# A nanobody against a CRISPR-associated protein from Campylobacterales

A valine on a β-strand of the target, ringed by nanobody side chains, marked the middle of this site. The target was a CRISPR-associated protein from Campylobacterales, possibly just one domain of it, and the binder was a 112-residue nanobody. Every structure and outcome described here was computed, and none was measured.

Target sequence: MPKTLFILLNHALTDAQKSEAKKRFGIENFVNITNEKWSNIPPELENISEFLSEFALSLKSNAKKGDYLLIQGDFGATYALVRFALNLGITPIYATTKRISLEAIENGIKVIKKSFIHERFREFREFD

Starting nanobody: EVQLVESGGGLVQAGGSLRLSCVASGIDISIYLLAWYRQPPGNERDWVATILVGNKNYADSVKGRFTVSRDNAKNTLYLQMNSLEPEDTATYYCWDRRDDIWGQGTLVTVSS

Computed backbone of the complex, before any changes:
């Protein structure tokens, strides 16, 4: 059975991220389950469980033990779905980045810009 | 029993277009993960595209040229292939993730 990476991100995967997923985890295909709701978790809600239910159902209906979930977003939403993913036997991961300084020319002037590049995936792990 | 039947393959010149179909039975494609894969001659199978509800993902080699879609009323998955290149020559398969069922495949040959 082809191993699948489910994606809940507010941005597209980079080529580096796709390459690492294939090489390290044996990912054969990618499934984005993100939508605009993931980018707009309501800050006024005390409990977001109902708001998140569509993402949880998508994972429950389509993910198999041994699949991966790449998830980054609202801190509380991320934690909730990480716990849900672990209970389904799928592996939740997140990306780390390295901050670098780049030289650029803007309006004929040399400037220094900060940029973030992909470093690696990490699994969400319990502290013990 | 889940069955997937691909059709629409054939011979096409580089730069041309084809539309592949995958008729499904035994599974409601409107809510389950379906994908297209291809196997070039003498090579391992490669992922092409995935559809889950309204979310679509593509391999980098086909992004911008291929479009996956479905017709829920006909329970049919489609792959629209534009700007075809000789490297797109392969047998194309649809895949049902829930049941790990593959179709028989349909051959696409792109001539230069």
């Amino acid at each position: 059975m082809p191993k699948t990476l489910f994606i809940l991100l507010n941005h597209a995967l980079t080529d580096a991220q796709k390459s690492e997923a294939k090489k390290r985890f044996g990912i054969e295909n990618f499934v984005n389950i993100t939508n605009e709701k993931w980018s707009n978790i309501p800050p006024e809600l005390e409990n977001i469980s109902e708001f998140l239910s569509e993402f949880a159902l998508s994972l429950k209906s389509n993910a198999k033990k041994g699949d991966y979930l790449l998830i980054q977003g609202d801190f509380g939403a991320t934690y909730a779905l990480v716990r849900f993913a672990l209970n389904l036997g799928i592996t939740p991961i997140y990306a780390t980045t390295k901050r670098i300084s780049l030289e650029a020319i803007e309006n004929g002037i040399k400037v220094i810009k900060k940029s973030f590049i992909h470093e690696r995936f990490r699994e969400f792990r319990e502290f013990d | 029993e889940v069955q997937l039947v691909e059709s629409g393959g054939g011979l096409v010149q580089a730069g041309g277009s084809l539309r592949l179909s995958c008729v499904a039975s035994g599974i409601d494609i409107s809510i389950y993960l379906l994908a297209w894969y291809r196997q070039p001659p003498g090579n391992e199978r490669d992922w092409v595209a995935t559809i889950l509800v309204g979310n679509k993902n593509y391999a980098d080699s086909v992004k911008g040229r291929f479009t996956v879609s479905r017709d829920n009323a006909k329970n049919t998955l489609y792959l629209q292939m534009n700007s075809l290149e000789p490297e797109d020559t392969a047998t194309y398969y649809c895949w049902d993730r829930r049941d790990d069922i593959w179709g028989q495949g349909t051959l696409v040959t792109v001539s230069s």

Numbering runs sequentially along each chain and follows no antibody scheme. In the starting model, CDR1 and CDR2 gathered around that valine, target Val31. CDR3 reached the target's N-terminus and the loop bearing Lys64 and Asp67, while the framework lay against target Pro2 and Glu28 to Phe30. Each variant made one substitution in the incumbent, the best design up to that point, and was compared with it.

## The Val31 patch and the N-terminus

With Leu52Trp, in CDR2, predicted binding was far weaker. The leucine had rested against target Val31 and Asn62, whereas the tryptophan variant could not be placed reliably on the target. An indole ring may simply have been too large for the space between strand and helix.

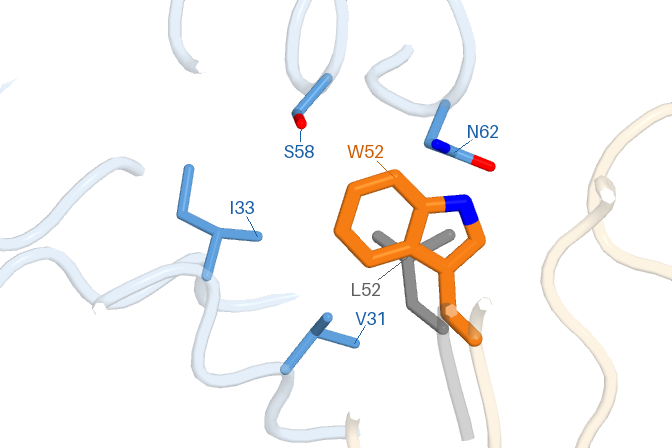
Leu52Trp beside target Val31, Ile33, Ser58 and Asn62, with the old side chain in gray, the new one in orange and target residues in blue. Dashes in these pictures mark polar contacts in a single prediction; some don't hold up in repeat predictions, and the text doesn't count them.

Asp100Met, in CDR3, ranked worse. The aspartate had lain against target Met1. Another methionine might seem a natural partner for that residue, but the modelled complex became uncertain, leaving no dependable contacts to explain the loss.

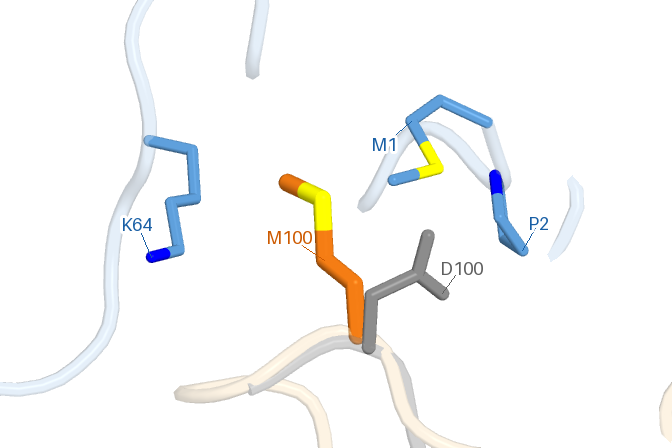
Asp100Met with target Met1, Pro2 and Lys64.

The CDR1 substitution Leu33Tyr was predicted to be strongly deleterious. Leucine had covered target Phe6 and Val31 while its backbone hydrogen-bonded to target Asn62. Tyrosine gave no trustworthy binding mode, plausibly because its long, rigid ring could not fit where the aliphatic side chain had.

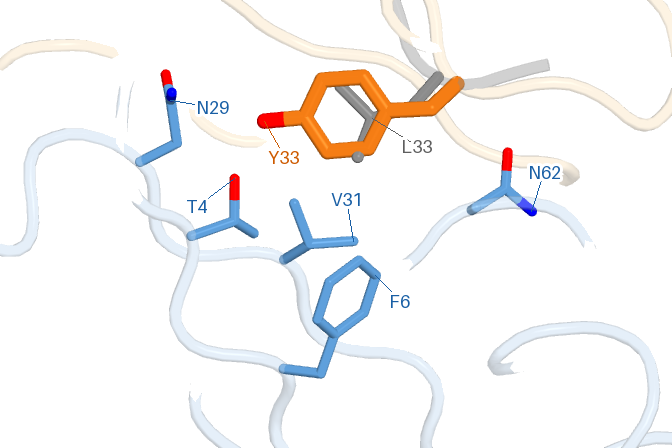
Leu33Tyr among target Thr4, Phe6, Asn29, Val31 and Asn62.

Leu33Asn was expected to be a weaker binder, and its placement was also uncertain. Asparagine is close to leucine in shape, so polarity was the likelier problem: an amide pressed against target Phe6 and Val31 would give up water without gaining hydrogen-bond partners from those side chains.

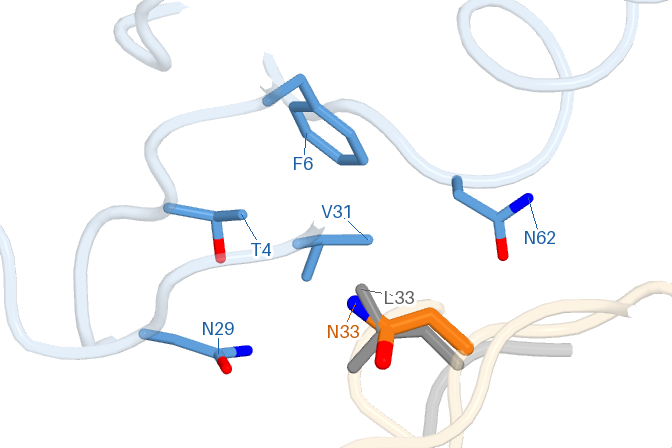
Leu33Asn with target Thr4, Phe6, Asn29, Val31 and Asn62.

## The helix from Ser58 to Asn62

Tyr32Trp, in CDR1, was predicted to be neutral. The tyrosine had only grazed target Ser61 and Asn62, and tryptophan settled more fully against Ser61. Extra contact with a small polar residue at the rim apparently counted for little, and the starting design remained the incumbent.

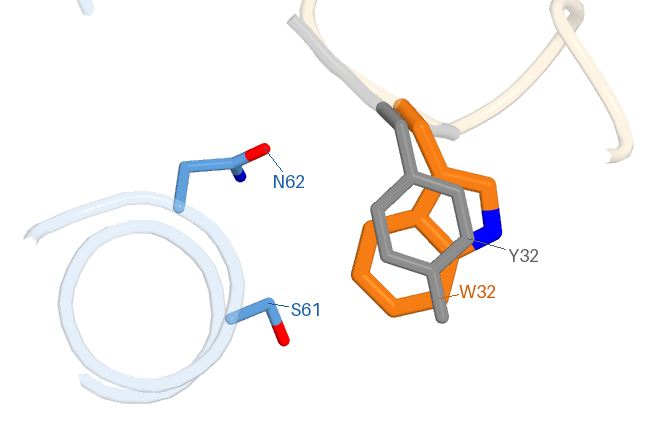
Tyr32Trp next to target Ser61 and Asn62.

Val53His, in CDR2, ranked better. Valine had made no consistent contact, but histidine, longer and able to donate or accept a hydrogen bond, reached target Ser58. Elsewhere, binder Asn55 gained a hydrogen bond to the backbone of target Thr34, and binder Arg45 lost its salt bridge with target Glu28. The new hydrogen bonds seem to have outweighed that loss, and this variant became the incumbent.

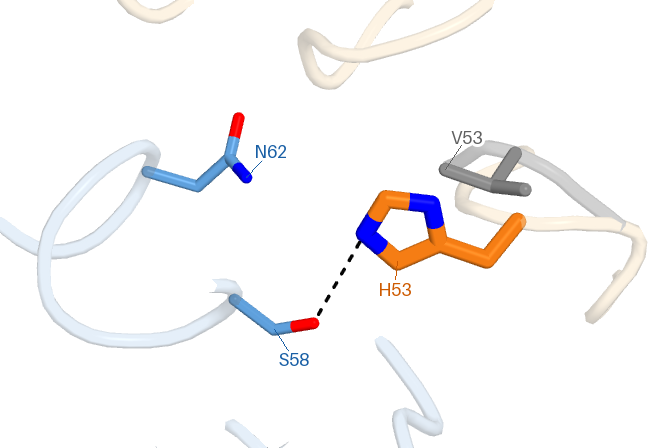
Val53His with target Ser58 and Asn62.

## The strand face and the pair Met1 and Pro2

Leu33Met left predicted binding about the same and was not kept. In the incumbent, leucine touched target Phe6, Val31 and Asn62; methionine retained Val31 and the backbone hydrogen bond to Asn62. Binder Thr50 also lost its contact with target Asn29 and its bond to the Phe30 backbone. A flexible nonpolar side chain thus appeared tolerable, even with less packing.

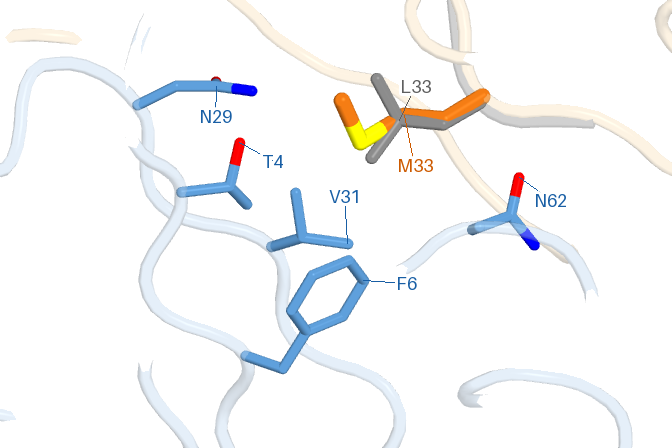
Leu33Met among target Thr4, Phe6, Asn29, Val31 and Asn62.

Asp100Ile was predicted to be deleterious. Isoleucine still lay against target Met1, but binder Thr50, Leu52 and Trp102 lost their packing with target Asn29, Asn62 and Pro2, respectively. Since both hydrophobic replacements had fared worse, aspartate may have suited this position through its charge or by supporting the shape of CDR3.

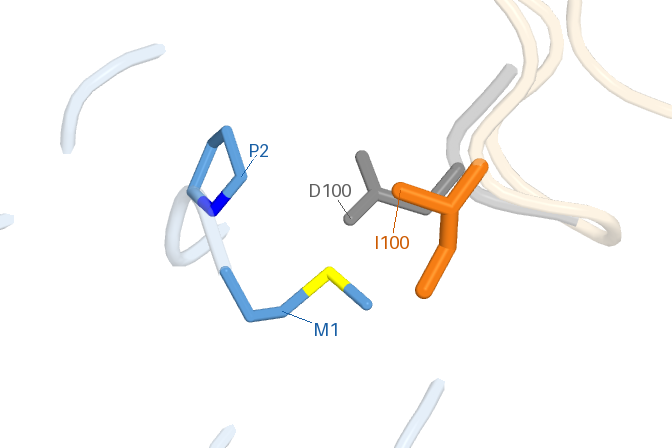
Asp100Ile beside target Met1 and Pro2.

Leu52Ile ranked far worse. Leucine's contacts with target Val31 and Asn62 gave way to a complex that could not be modelled with confidence. Because the two residues are isomers, size alone could not account for the results at this position. Branching at the β-carbon may have spoiled the fit or disturbed CDR2.

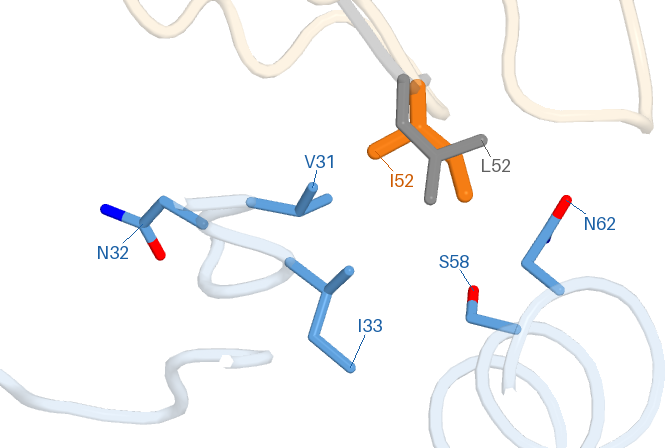
Leu52Ile with target Val31, Asn32, Ile33, Ser58 and Asn62.

For Trp95Phe, in CDR3, the ranking was essentially unchanged, so tryptophan stayed. Either ring sat against target Pro2, a common pairing of aromatic and proline. Binder Arg97 gained a backbone hydrogen bond to target Lys64, while binder Thr50 and Trp102 lost contact with target Asn29 and Pro2, respectively. The smaller ring appeared sufficient.

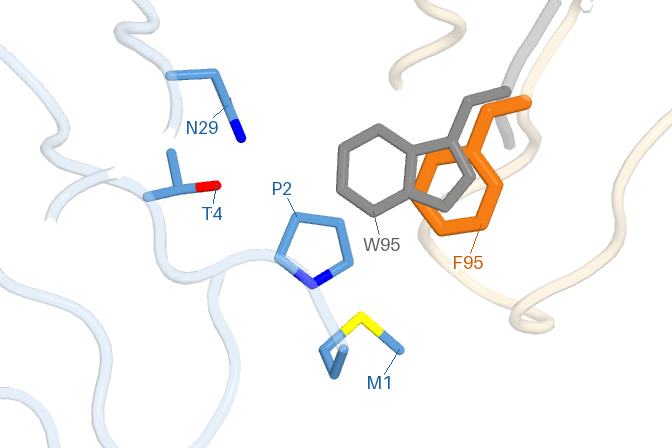
Trp95Phe with target Met1, Pro2, Thr4 and Asn29.

## The strands and the Asp67 loop

Thr50Asp, in CDR2, was expected to be a much weaker binder. Threonine had nestled against target Asn29 and Val31 and hydrogen-bonded to the backbone of Phe30. With aspartate, no convincing complex emerged. A carboxylate is costly to bury and, unlike a hydroxyl, normally cannot donate a hydrogen bond.

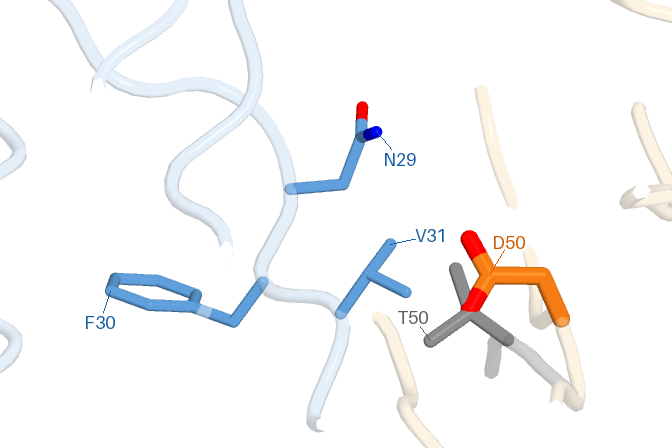
Thr50Asp against target Asn29, Phe30 and Val31.

Predicted binding was much weaker after Arg97Leu, in CDR3. Arginine had formed a salt bridge with target Asp67, hydrogen-bonded to Thr4 and leaned against Lys64. Leucine could supply neither polar interaction, which probably explains why the variant found no well-defined position on the target.

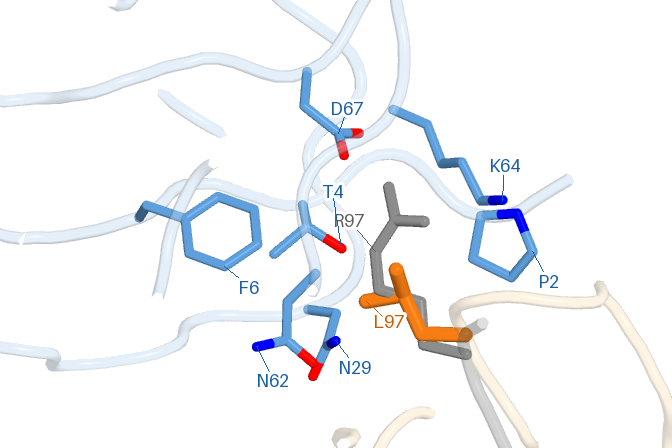
Arg97Leu among target Pro2, Thr4, Phe6, Asn29, Asn62, Lys64 and Asp67.

Thr50Tyr also ranked far worse, with no reliable model of the complex. Tyrosine kept a hydroxyl, but carried it on a large ring, far from where threonine's had met the target Phe30 backbone. Together with the aspartate result, this suggested a tight space that suited a small, uncharged residue.

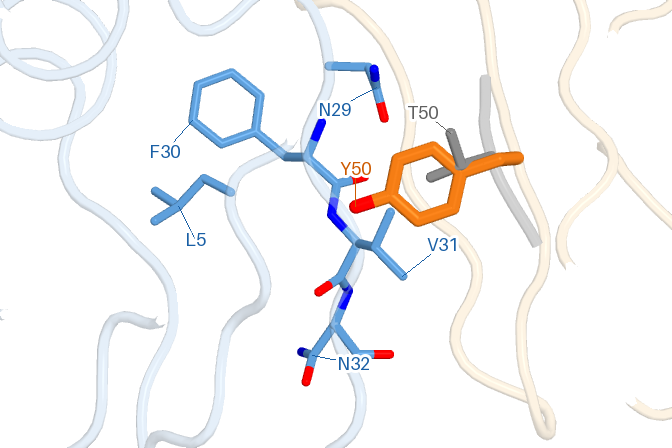
Thr50Tyr laid onto the earlier design's pose, with target Leu5, Asn29, Phe30, Val31 and Asn32.

## Between Val31 and Asn62

Leu33Val was predicted to be strongly beneficial and became the incumbent, carrying His53 forward. Valine kept the packing with target Val31 and Asn62 and the backbone hydrogen bond to Asn62. It no longer reached target Phe6, and binder Leu52 lost touch with Asn62. These contacts did not explain the gain; perhaps a compact nonpolar side chain let the surfaces meet with less strain.

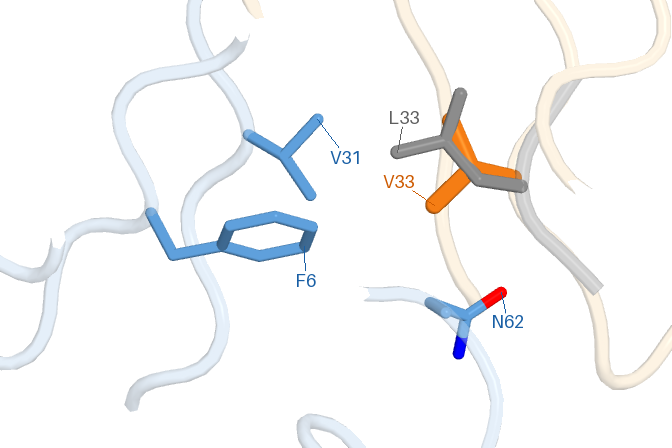
Leu33Val with target Phe6, Val31 and Asn62.

Val33Asn was expected to bind far more weakly. Where valine had fitted against target Val31 and Asn62, asparagine again left the binding mode unresolved. Smallness was apparently not enough, and the position seemed to need a nonpolar surface as well.

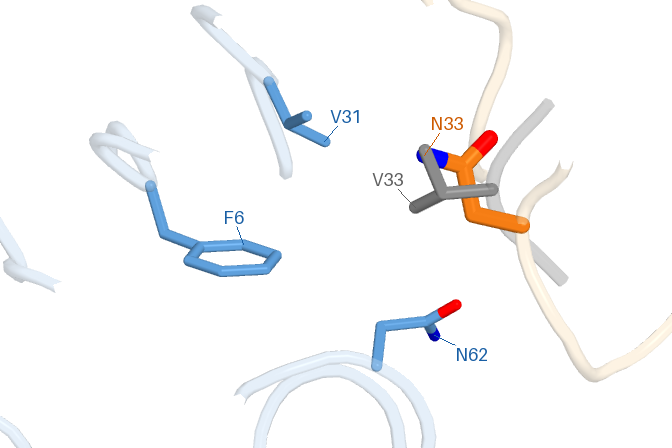
Val33Asn beside target Phe6, Val31 and Asn62.

## Thr4, Phe6 and Asp67

Arg97Lys gave stronger predicted binding and joined Val33 and His53 in the incumbent. In the preceding model, arginine had bonded to target Thr4, Asp67 and the backbones of Pro2 and Asn62. Lysine gave up the backbone bonds, kept the Thr4 hydrogen bond and Asp67 salt bridge, and laid its chain against Thr4 and Phe6. The slimmer cation may have fitted better while preserving the charge pair.

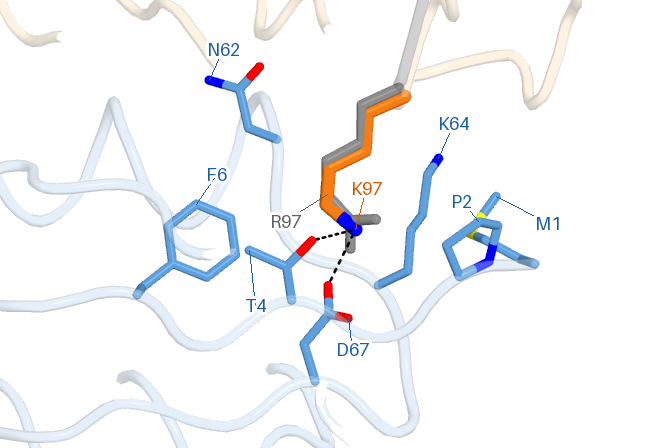
Arg97Lys among target Met1, Pro2, Thr4, Phe6, Asn62, Lys64 and Asp67.

The charge reversal Lys97Glu ranked far worse. Glutamate still engaged target Thr4 and formed both a salt bridge and a backbone hydrogen bond with target Lys64, but it lost Phe6 and sat close to the like charge of Asp67. Binder Arg98 lost its backbone bond to Lys64, and binder Thr50 traded its hydrogen bond to the target Phe30 backbone for one to Asn29. Pairing with Lys64 apparently could not make up for repelling Asp67.

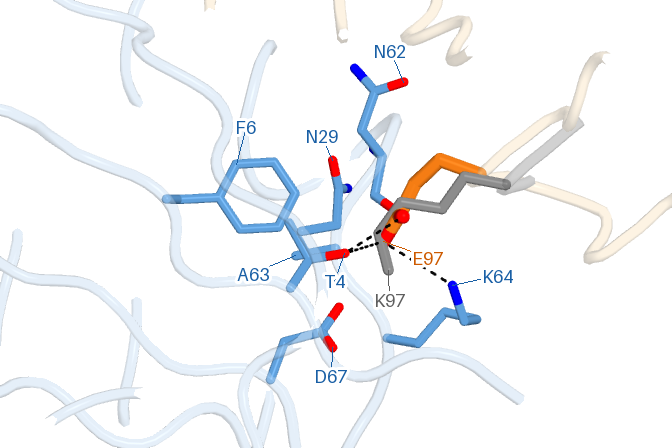
Lys97Glu with target Thr4, Phe6, Asn29, Asn62, Ala63, Lys64 and Asp67.

## The rim at Ser61 and Asn62

Tyr32Asp made no clear difference to predicted binding and was not adopted. Tyrosine had brushed target Ser61 and Asn62, and aspartate only skimmed Asn62. That target residue also gained a backbone hydrogen bond from binder Ile31 and contact with binder Lys97. With both a large ring and a small acid tolerated, binder position 32 looked peripheral.

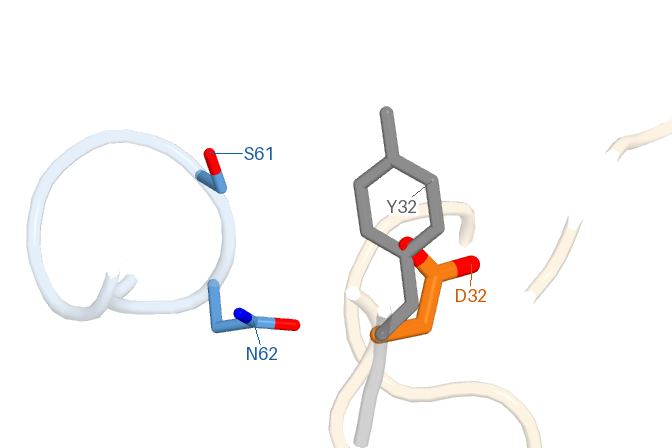
Tyr32Asp next to target Ser61 and Asn62.

## The assembled interface

The best design overall combined Leu33Val, Val53His and Arg97Lys. It ranked far better than the start, and its interface was predicted with confidence.

Final nanobody: EVQLVESGGGLVQAGGSLRLSCVASGIDISIYVLAWYRQPPGNERDWVATILHGNKNYADSVKGRFTVSRDNAKNTLYLQMNSLEPEDTATYYCWDKRDDIWGQGTLVTVSS

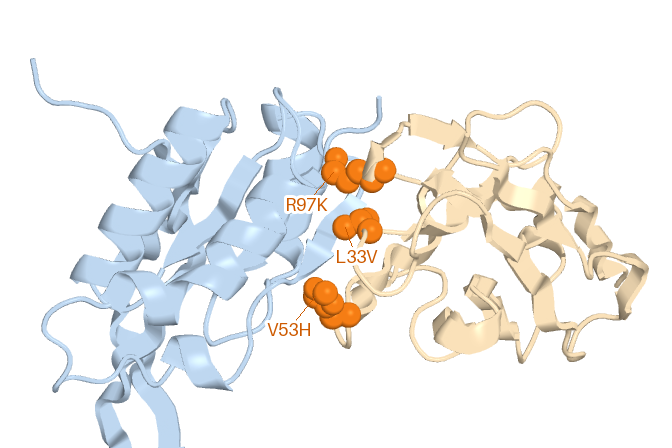
The whole final complex, with the target in pale blue, the binder in pale orange and the side chains that differ from the start as orange spheres.

The predictions favored a close, compact fit around target Val31: a small nonpolar residue at binder position 33, ideally valine, with threonine at 50 and leucine at 52. At 97 they favored a positive charge, lysine above arginine, to pair with target Asp67 and reach Thr4 and Phe6. Histidine was preferred to valine at 53, although its bond to target Ser58 was not a steady feature of the final model. Either aromatic tried at 95 served against target Pro2, and position 32 was permissive.

Binder Tyr37, Trp47, Asn55, Asn57, Asp60, Arg98 and Trp102 also contacted the target in the final model, but were never varied, so their preferences remained unknown. The changes to avoid, on these predictions, were large rings at 33, 50 and 52, a polar amide at 33, an acid at 50, isoleucine at 52, loss or reversal of the charge at 97, and hydrophobic replacements for Asp100.